# Nanobody variants against ribosomal protein bS20

A methionine sits at the end of a helix, just before the C-terminus, on the site explored here in small ribosomal subunit protein bS20 from Candidatus Uhrbacteria. Every structure and outcome below is computed, and none is measured.

Target: MPNLKNAKKALKQSVARASRNKIVEANIDSMRRQFRKLLEAGKHEDASKLVRDLGKTLDKAVTKNVLKLNTAARIKSRTAIRLAKSMVK

Starting nanobody: QVQLQESGGGLVQAGGSLRLSCAASEHGENWIAMGWFRQAPGKEREFVAAIFDGDPKDYYADSVKGRFTISRDNAKRTQYLQMSSLKPEDTAVYYCAAFAELRGGEGDDVKRYWGQGTQVTVSS

Folding the sequences together gives this model.
Amino acid sequence: MPNLKNAKKALKQSVARASRNKIVEANIDSMRRQFRKLLEAGKHEDASKLVRDLGKTLDKAVTKNVLKLNTAARIKSRTAIRLAKSMVK
Amino acid sequence: QVQLQESGGGLVQAGGSLRLSCAASEHGENWIAMGWFRQAPGKEREFVAAIFDGDPKDYYADSVKGRFTISRDNAKRTQYLQMSSLKPEDTAVYYCAAFAELRGGEGDDVKRYWGQGTQVTVSS
Repeated sequence: MPNLKNAKKALKQSVARASRNKIVEANIDSMRRQFRKLLEAGKHEDASKLVRDLGKTLDKAVTKNVLKLNTAARIKSRTAIRLAKSMVK
Repeated sequence: QVQLQESGGGLVQAGGSLRLSCAASEHGENWIAMGWFRQAPGKEREFVAAIFDGDPKDYYADSVKGRFTISRDNAKRTQYLQMSSLKPEDTAVYYCAAFAELRGGEGDDVKRYWGQGTQVTVSS
């Protein structure tokens, strides 16, 4: 049945896409955890490099429709401001 | 050694505008960020605005978002804080800050530069 083969293909593609999105989201969460650890350790130079890398990763996630634009912007804003506040001391 | 000097503070009526300037005595290398902090009497210093090197987006505290604009003129080694729609709650000493990588430094910390502050007083 042609319609059955098309339905199986569509499902397989949907599952594969969801799995790739989860990997991207997990990577972003890992970078955010690493950022907080760097700040706790007082490693502000390393944290600043990580903020740049996180920004690039977030931009790519928006381009690939893994994240919405406003969500990525909020994450970047919160991390950048936290870094600025942490560098005061 | 980089030294920062603020100017442009003063007394202004609520709803008014001021532009603060922060001039650096020389070019710094390996800047991470520069920006503004403020401290009202009896309160802790709070974040106002910042620019990060290599990042086209400017960052603001929620309390000033939409009213303040930070900018930079690299040729003049000067950053600016344009303040509009000023409120009495904006009354504070405003400090310019810059943060740079510390080559070979302990603990991967940063080098911190502060101005001496400029008073902004907003009357009702």

Numbering runs sequentially along each chain, without an antibody scheme. Changed residues belong to the nanobody, and the partners they touch belong to the target. Each variant is built on and compared with the current lead, initially the starting nanobody.

## R112N

Arg112 in CDR3 lies against Met87 and Lys89 and hydrogen-bonds to their backbones. Can asparagine stand in?

Prediction: The variant is much less likely to bind, by the model. No reliable pose emerges; this design may depend on arginine's reach.

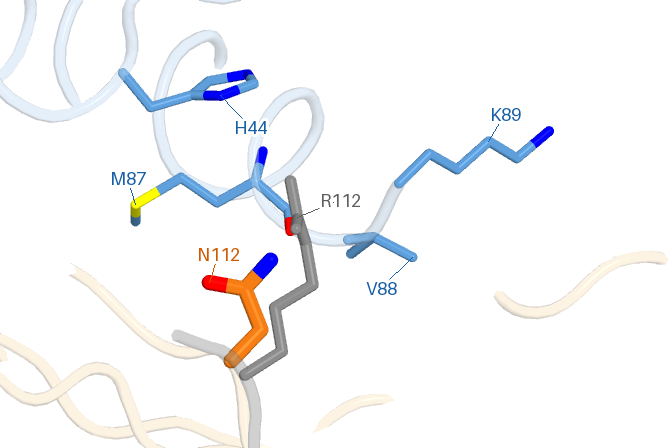
R112N near His44, Met87 and Lys89, with the old side chain gray, the new one orange and target residues blue. The close-ups each come from a single predicted structure, whose polar contacts are dashed; the discussion ignores those that don't recur across predictions.

## F99M

Phe99 in CDR3 rests on Met87 and Val88. What does flexible methionine do here?

Prediction: Binding becomes far less likely, and the model finds no dependable arrangement. The rigid ring may help steady this particular design.

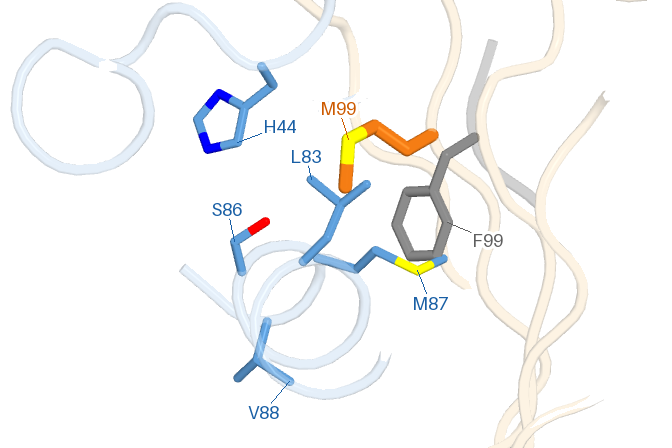
F99M beside His44, Met87 and Val88.

## G54A/F99M

Gly54 in CDR2 has no lasting target contact. What if it becomes alanine while methionine replaces the Phe99 ring?

Prediction: The model again makes binding much less likely. Ala54 grazes Ser48 and Arg52, Met99 meets His44 and Met87, and the nanobody's Asp108 loses its backbone bonds to His44 and Glu45. Alanine does not rescue F99M.

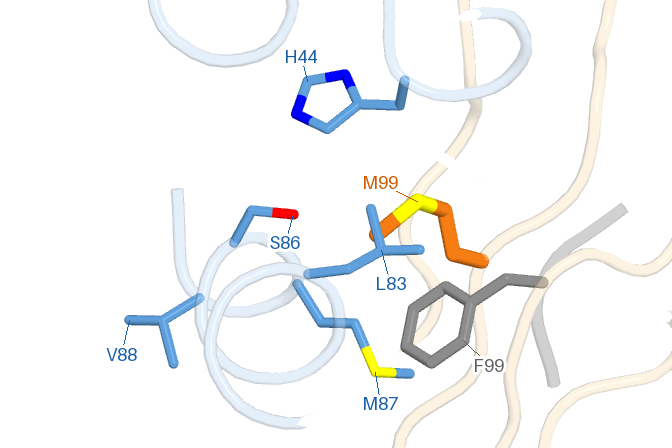
F99M with His44, Leu83 and Met87.

## F52I

Phe52 in CDR2 covers Ala80, Leu83 and Ala84. Is isoleucine enough?

Prediction: This variant is far less likely to bind, with no settled pose in the model. The starting design may be unable to spare that nonpolar coverage.

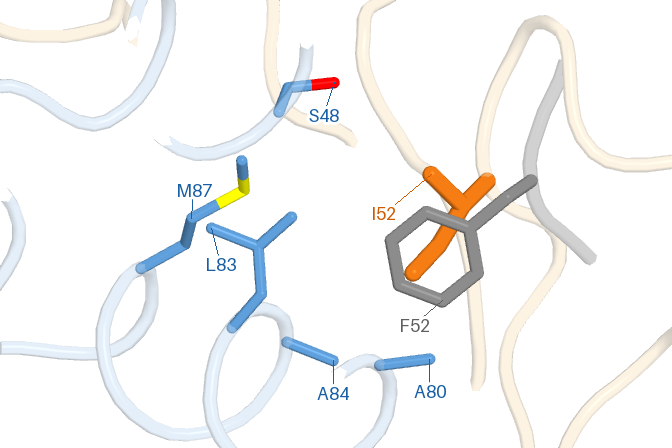
F52I facing Ala80, Leu83 and Ala84.

## E101D/D108F

In CDR3, Glu101 presses against the like-charged Glu45. Asp108 touches Lys43 and Asp46 and pairs its backbone with His44 and Glu45. What follows from a shorter acid and a new ring?

Prediction: The modelled chance of binding drops sharply. The pose shifts, putting Asp101 on Ala80 and Phe108 against Val51, Gly55, Lys76, Thr79 and Ala80. Neither change can be blamed alone.

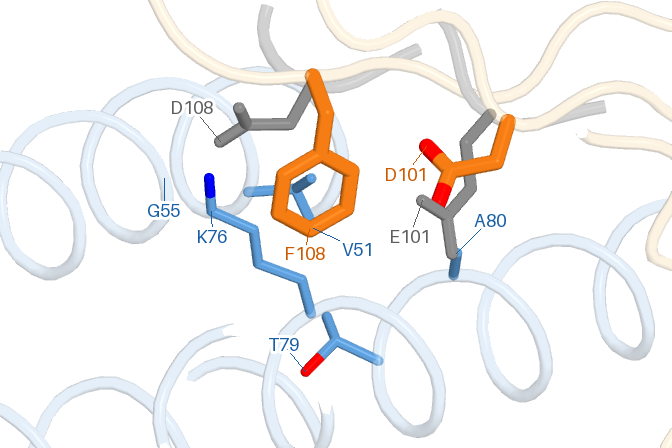
E101D/D108F with Val51, Gly55, Lys76, Thr79 and Ala80.

## G54A

Gly54 holds no steady contact with the target. How does adding just a methyl group fare?

Prediction: By the model, binding is much less likely, and no convincing pose appears. Contacts do not explain this; the loop may need glycine's backbone freedom.

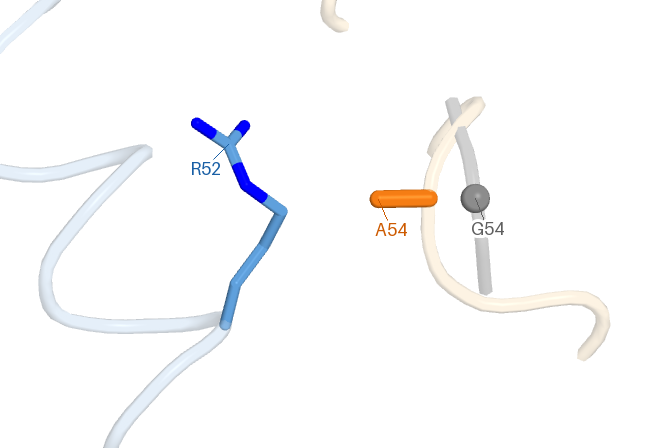
G54A near Arg52.

## E101K

Glu101 sits against Glu45, acid beside acid. What does reversing its charge do?

Prediction: The variant is more likely to bind, by the model, and becomes the current lead. Lys101 forms a salt bridge with Glu45, while the nanobody's Asp109 takes over from Asp108 in contacting Lys43 and the His44 backbone. Relief of repulsion is a plausible cause.

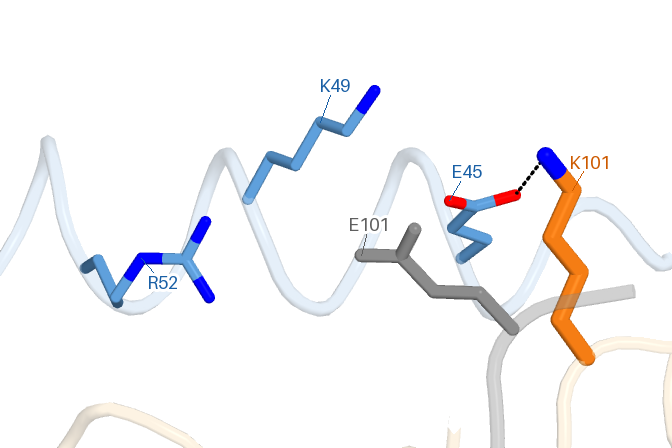
E101K with Glu45, Lys49 and Arg52.

## F99L

The current lead, now carrying E101K, still sets Phe99 against Met87 and Val88. How does leucine compare?

Prediction: The model finds binding about equally likely, so the current lead stays. Leu99 touches His44 and Met87, and the nanobody's Phe37 gains Lys85 and Met87, perhaps offsetting other lost Met87 contacts.

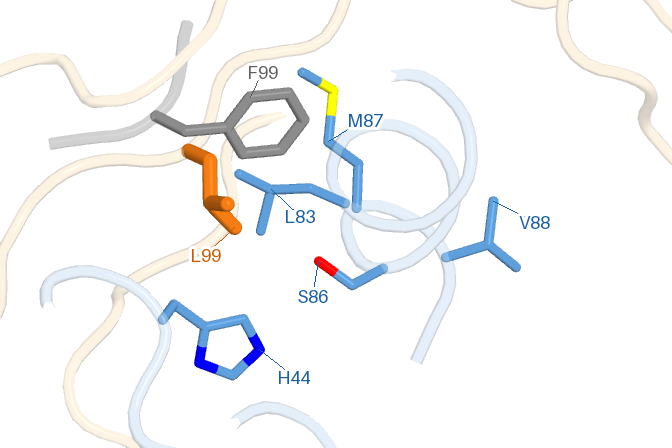
F99L beside His44, Met87 and Val88.

## A33L

Ala33 in CDR1 only brushes Met87. What does a larger nonpolar side chain bring?

Prediction: The modelled likelihood of binding hardly moves. Leu33 reaches Ala84 and Met87, so there is room, but filling it seems insufficient alone.

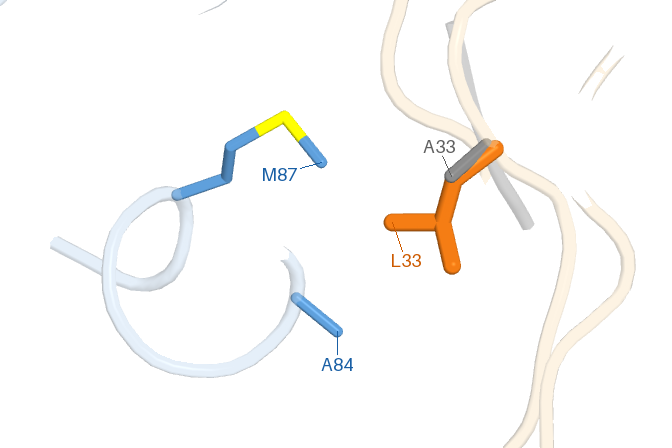
A33L next to Ala84 and Met87.

## F99M/V110S

Phe99 contacts Met87 and Val88, while Val110 in CDR3 contacts His44 and Met87. What happens with methionine and serine?

Prediction: Binding is about as likely as before, by the model. Met99 lies on His44 and Met87, and Ser110 hydrogen-bonds to His44. Methionine, costly earlier, is tolerated in this setting.

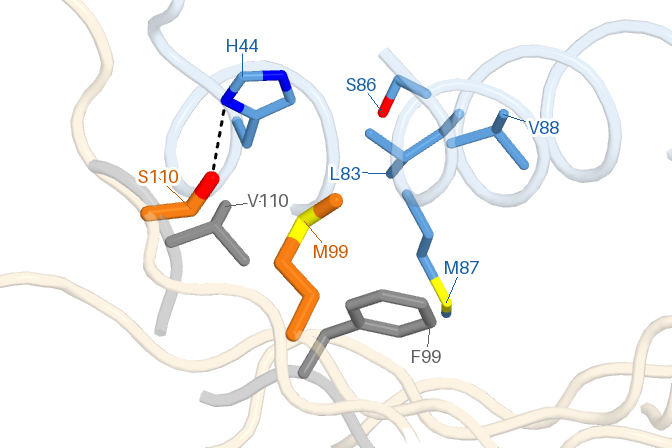
F99M/V110S with His44, Met87 and Val88.

## D108Q

Asp108 now only skims Gly42 and His44. Does neutral glutamine make a difference?

Prediction: The model sees essentially the same chance of binding. Gln108 just grazes His44, suggesting that this position has become peripheral.

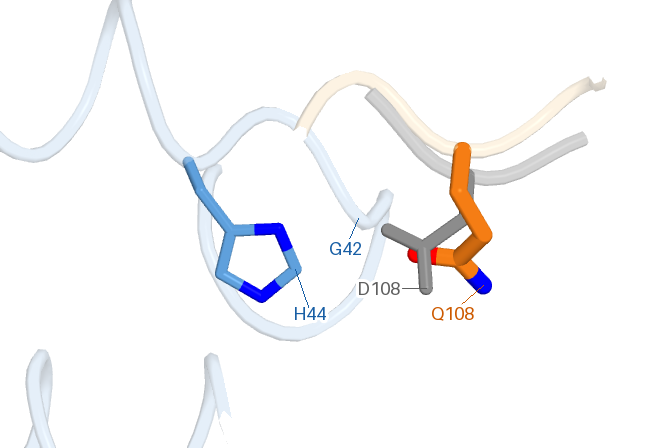
D108Q near Gly42 and His44.

## A33L/F99M

Ala33 is at the edge of Met87, and Phe99 leans on Met87 and Val88. How do leucine and methionine fare together?

Prediction: Together they make binding more likely, by the model, and this variant becomes the current lead. Leu33 settles on Leu83 and Ala84, Met99 on His44 and Met87, and the nanobody's Phe37 gains Met87. The two side chains may fit in complementary ways, although F99M alone is untested alongside E101K.

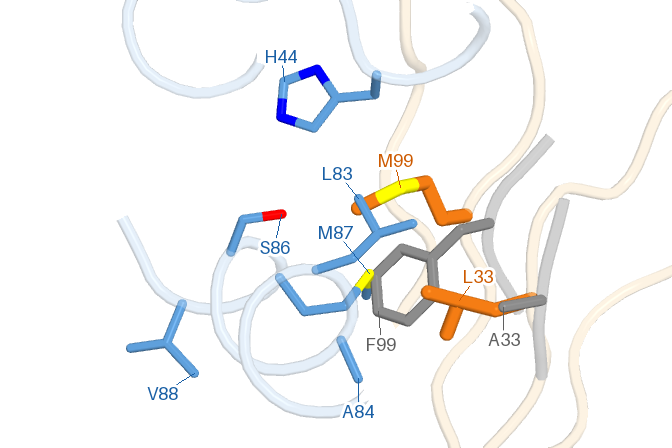
A33L/F99M with His44, Leu83, Ala84 and Met87.

## R112N

In the current lead, A33L/F99M/E101K, Arg112 hydrogen-bonds to His44 and the Ser86 backbone. It also touches Met87 and the like-charged Lys89. What does asparagine do here?

Prediction: The variant is about as likely to bind, by the model. Asn112 keeps only Met87, which the nanobody's Leu33 and Ala97 now also touch. This interface seems better able to spare arginine than the starting one.

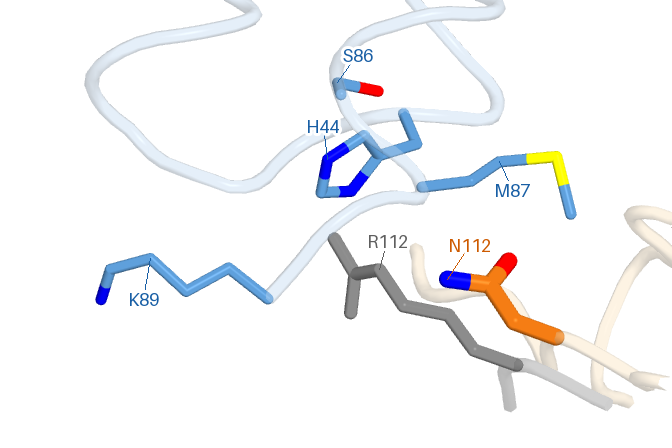
R112N with His44, Ser86, Met87 and Lys89.

## D109V/R112N

Asp109 in CDR3 hydrogen-bonds to His44 and the backbones of Gly42, His44 and Glu45, despite the nearby Glu45 charge. What if it becomes valine while asparagine replaces Arg112, the partner of His44 and Ser86?

Prediction: The model rates this variant less likely to bind. Val109 holds no steady contact, and Asn112 touches only Met87. Since R112N alone is neutral on the same design, the loss probably comes from Asp109's missing hydrogen bonds.

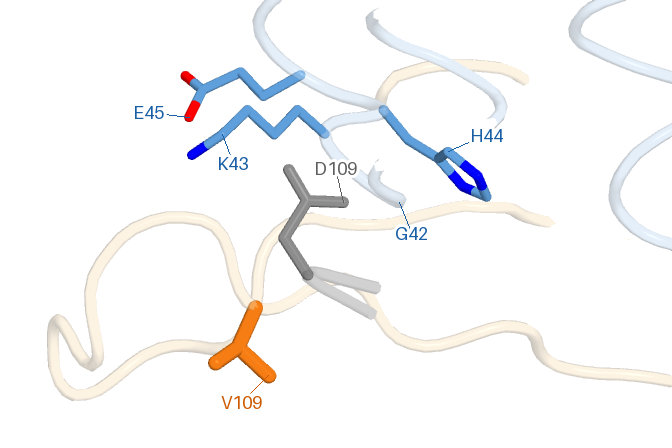
D109V beside Gly42, Lys43, His44 and Glu45.

## F52I

Phe52 still spans Ala80, Leu83 and Ala84. How does isoleucine fare in the current lead?

Prediction: Modelled binding is roughly as likely as before. Ile52 retains only Ala80. The nanobody's Leu33 also covers Leu83 and Ala84, which may explain why the ring is now dispensable.

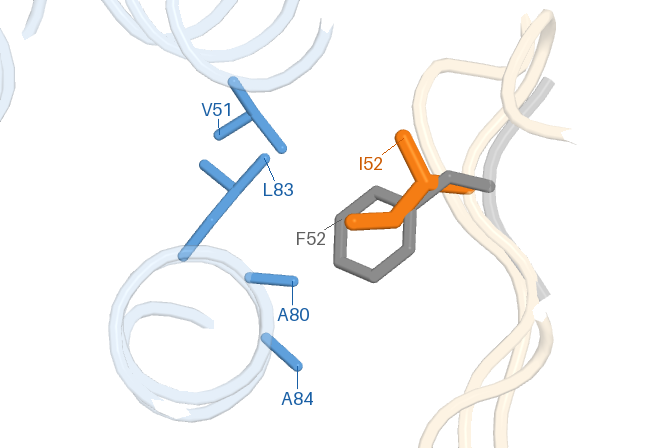
F52I facing Ala80, Leu83 and Ala84.

## V110S

Val110 now touches just His44. What does a small polar side chain offer?

Prediction: Binding is neither clearly more nor less likely, by the model. Ser110 keeps the contact and adds a hydrogen bond to His44, which apparently accepts either kind of neighbour here.

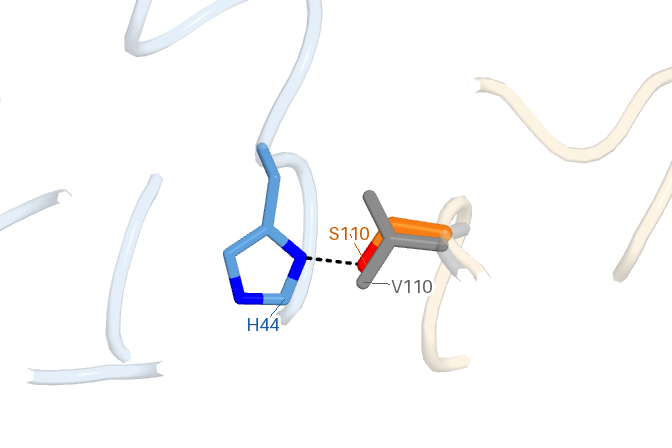
V110S against His44.

## D108S/R112N

Asp108 and Arg112 both hydrogen-bond to His44 in the current lead. What if both are shortened and made neutral?

Prediction: The model leaves the chance of binding about level. Ser108 has no lasting contact, and Asn112 keeps only Met87. Neither lost bond to His44 appears essential.

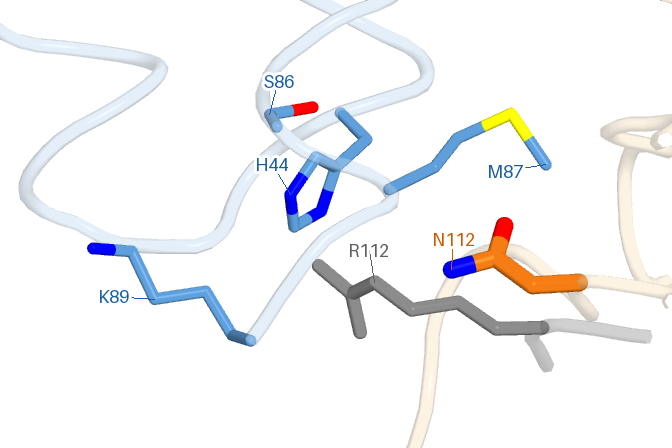
R112N near His44, Ser86, Met87 and Lys89.

## A100L

Ala100 in CDR3 makes no steady target contact. What does leucine do there?

Prediction: The variant is about equally likely to bind, by the model. Leu100 does not engage the target either, so its extra bulk probably goes unused.

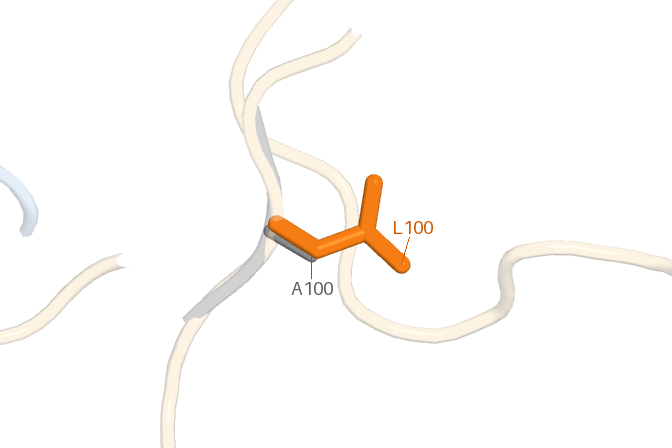
A100L, with no target residue close enough to draw.

## K101L

Lys101 lies against Glu45 and forms a salt bridge with it. What happens with uncharged leucine?

Prediction: By the model, the likelihood of binding is little changed. Leu101 still rests on Glu45 without the bridge. This suggests that E101K helps mainly by removing an acid.

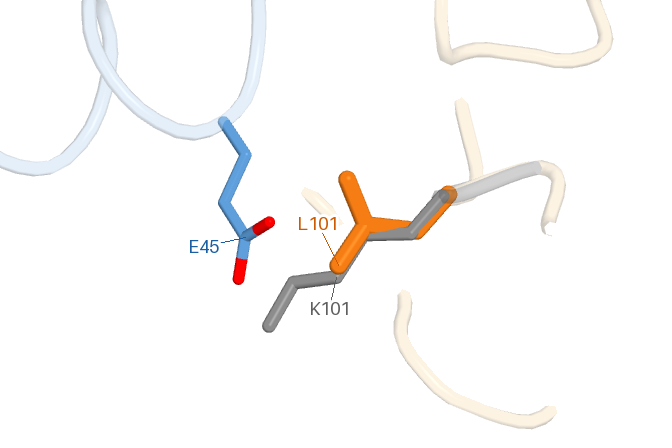
K101L next to Glu45.

## The resulting design

The best design overall carries A33L/F99M/E101K. By the model, it is much more likely to bind than the starting nanobody, and its interface is confidently predicted.

Final nanobody: QVQLQESGGGLVQAGGSLRLSCAASEHGENWILMGWFRQAPGKEREFVAAIFDGDPKDYYADSVKGRFTISRDNAKRTQYLQMSSLKPEDTAVYYCAAMAKLRGGEGDDVKRYWGQGTQVTVSS

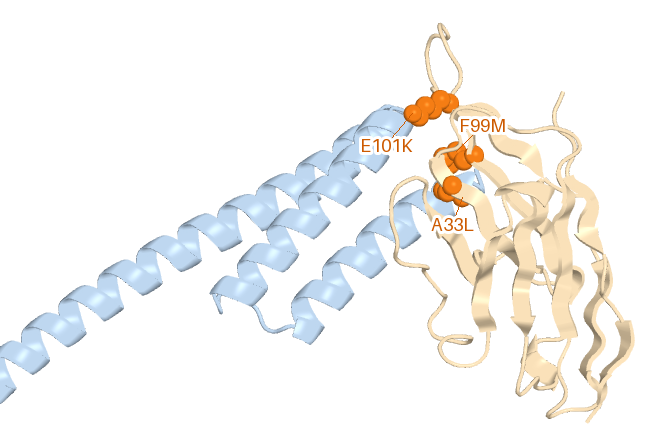
The final complex, with the target pale blue, the nanobody pale orange and the changed side chains as orange spheres.

## What this target wants

The predictions favor nonpolar cover along the target's last helix, from Ala80 to Met87, and on the adjoining Val88. Nanobody Leu33 and Met99 supply it as a pair, supported by Phe52 and the framework aromatics Phe37, Phe47 and Trp114.

Around the target's Gly42 to Glu45, they favor Asp109 with its hydrogen bonds, and lysine or leucine at nanobody position 101. Positions 100, 108 and 110 accept some substitutions without predicted gain.

They argue against an acid facing Glu45 from position 101, valine at 109 and, on the starting design at least, alanine at 54. Phe52 and Arg112 look replaceable in the improved design but not in the starting one, so each change needs judging in the design that will carry it.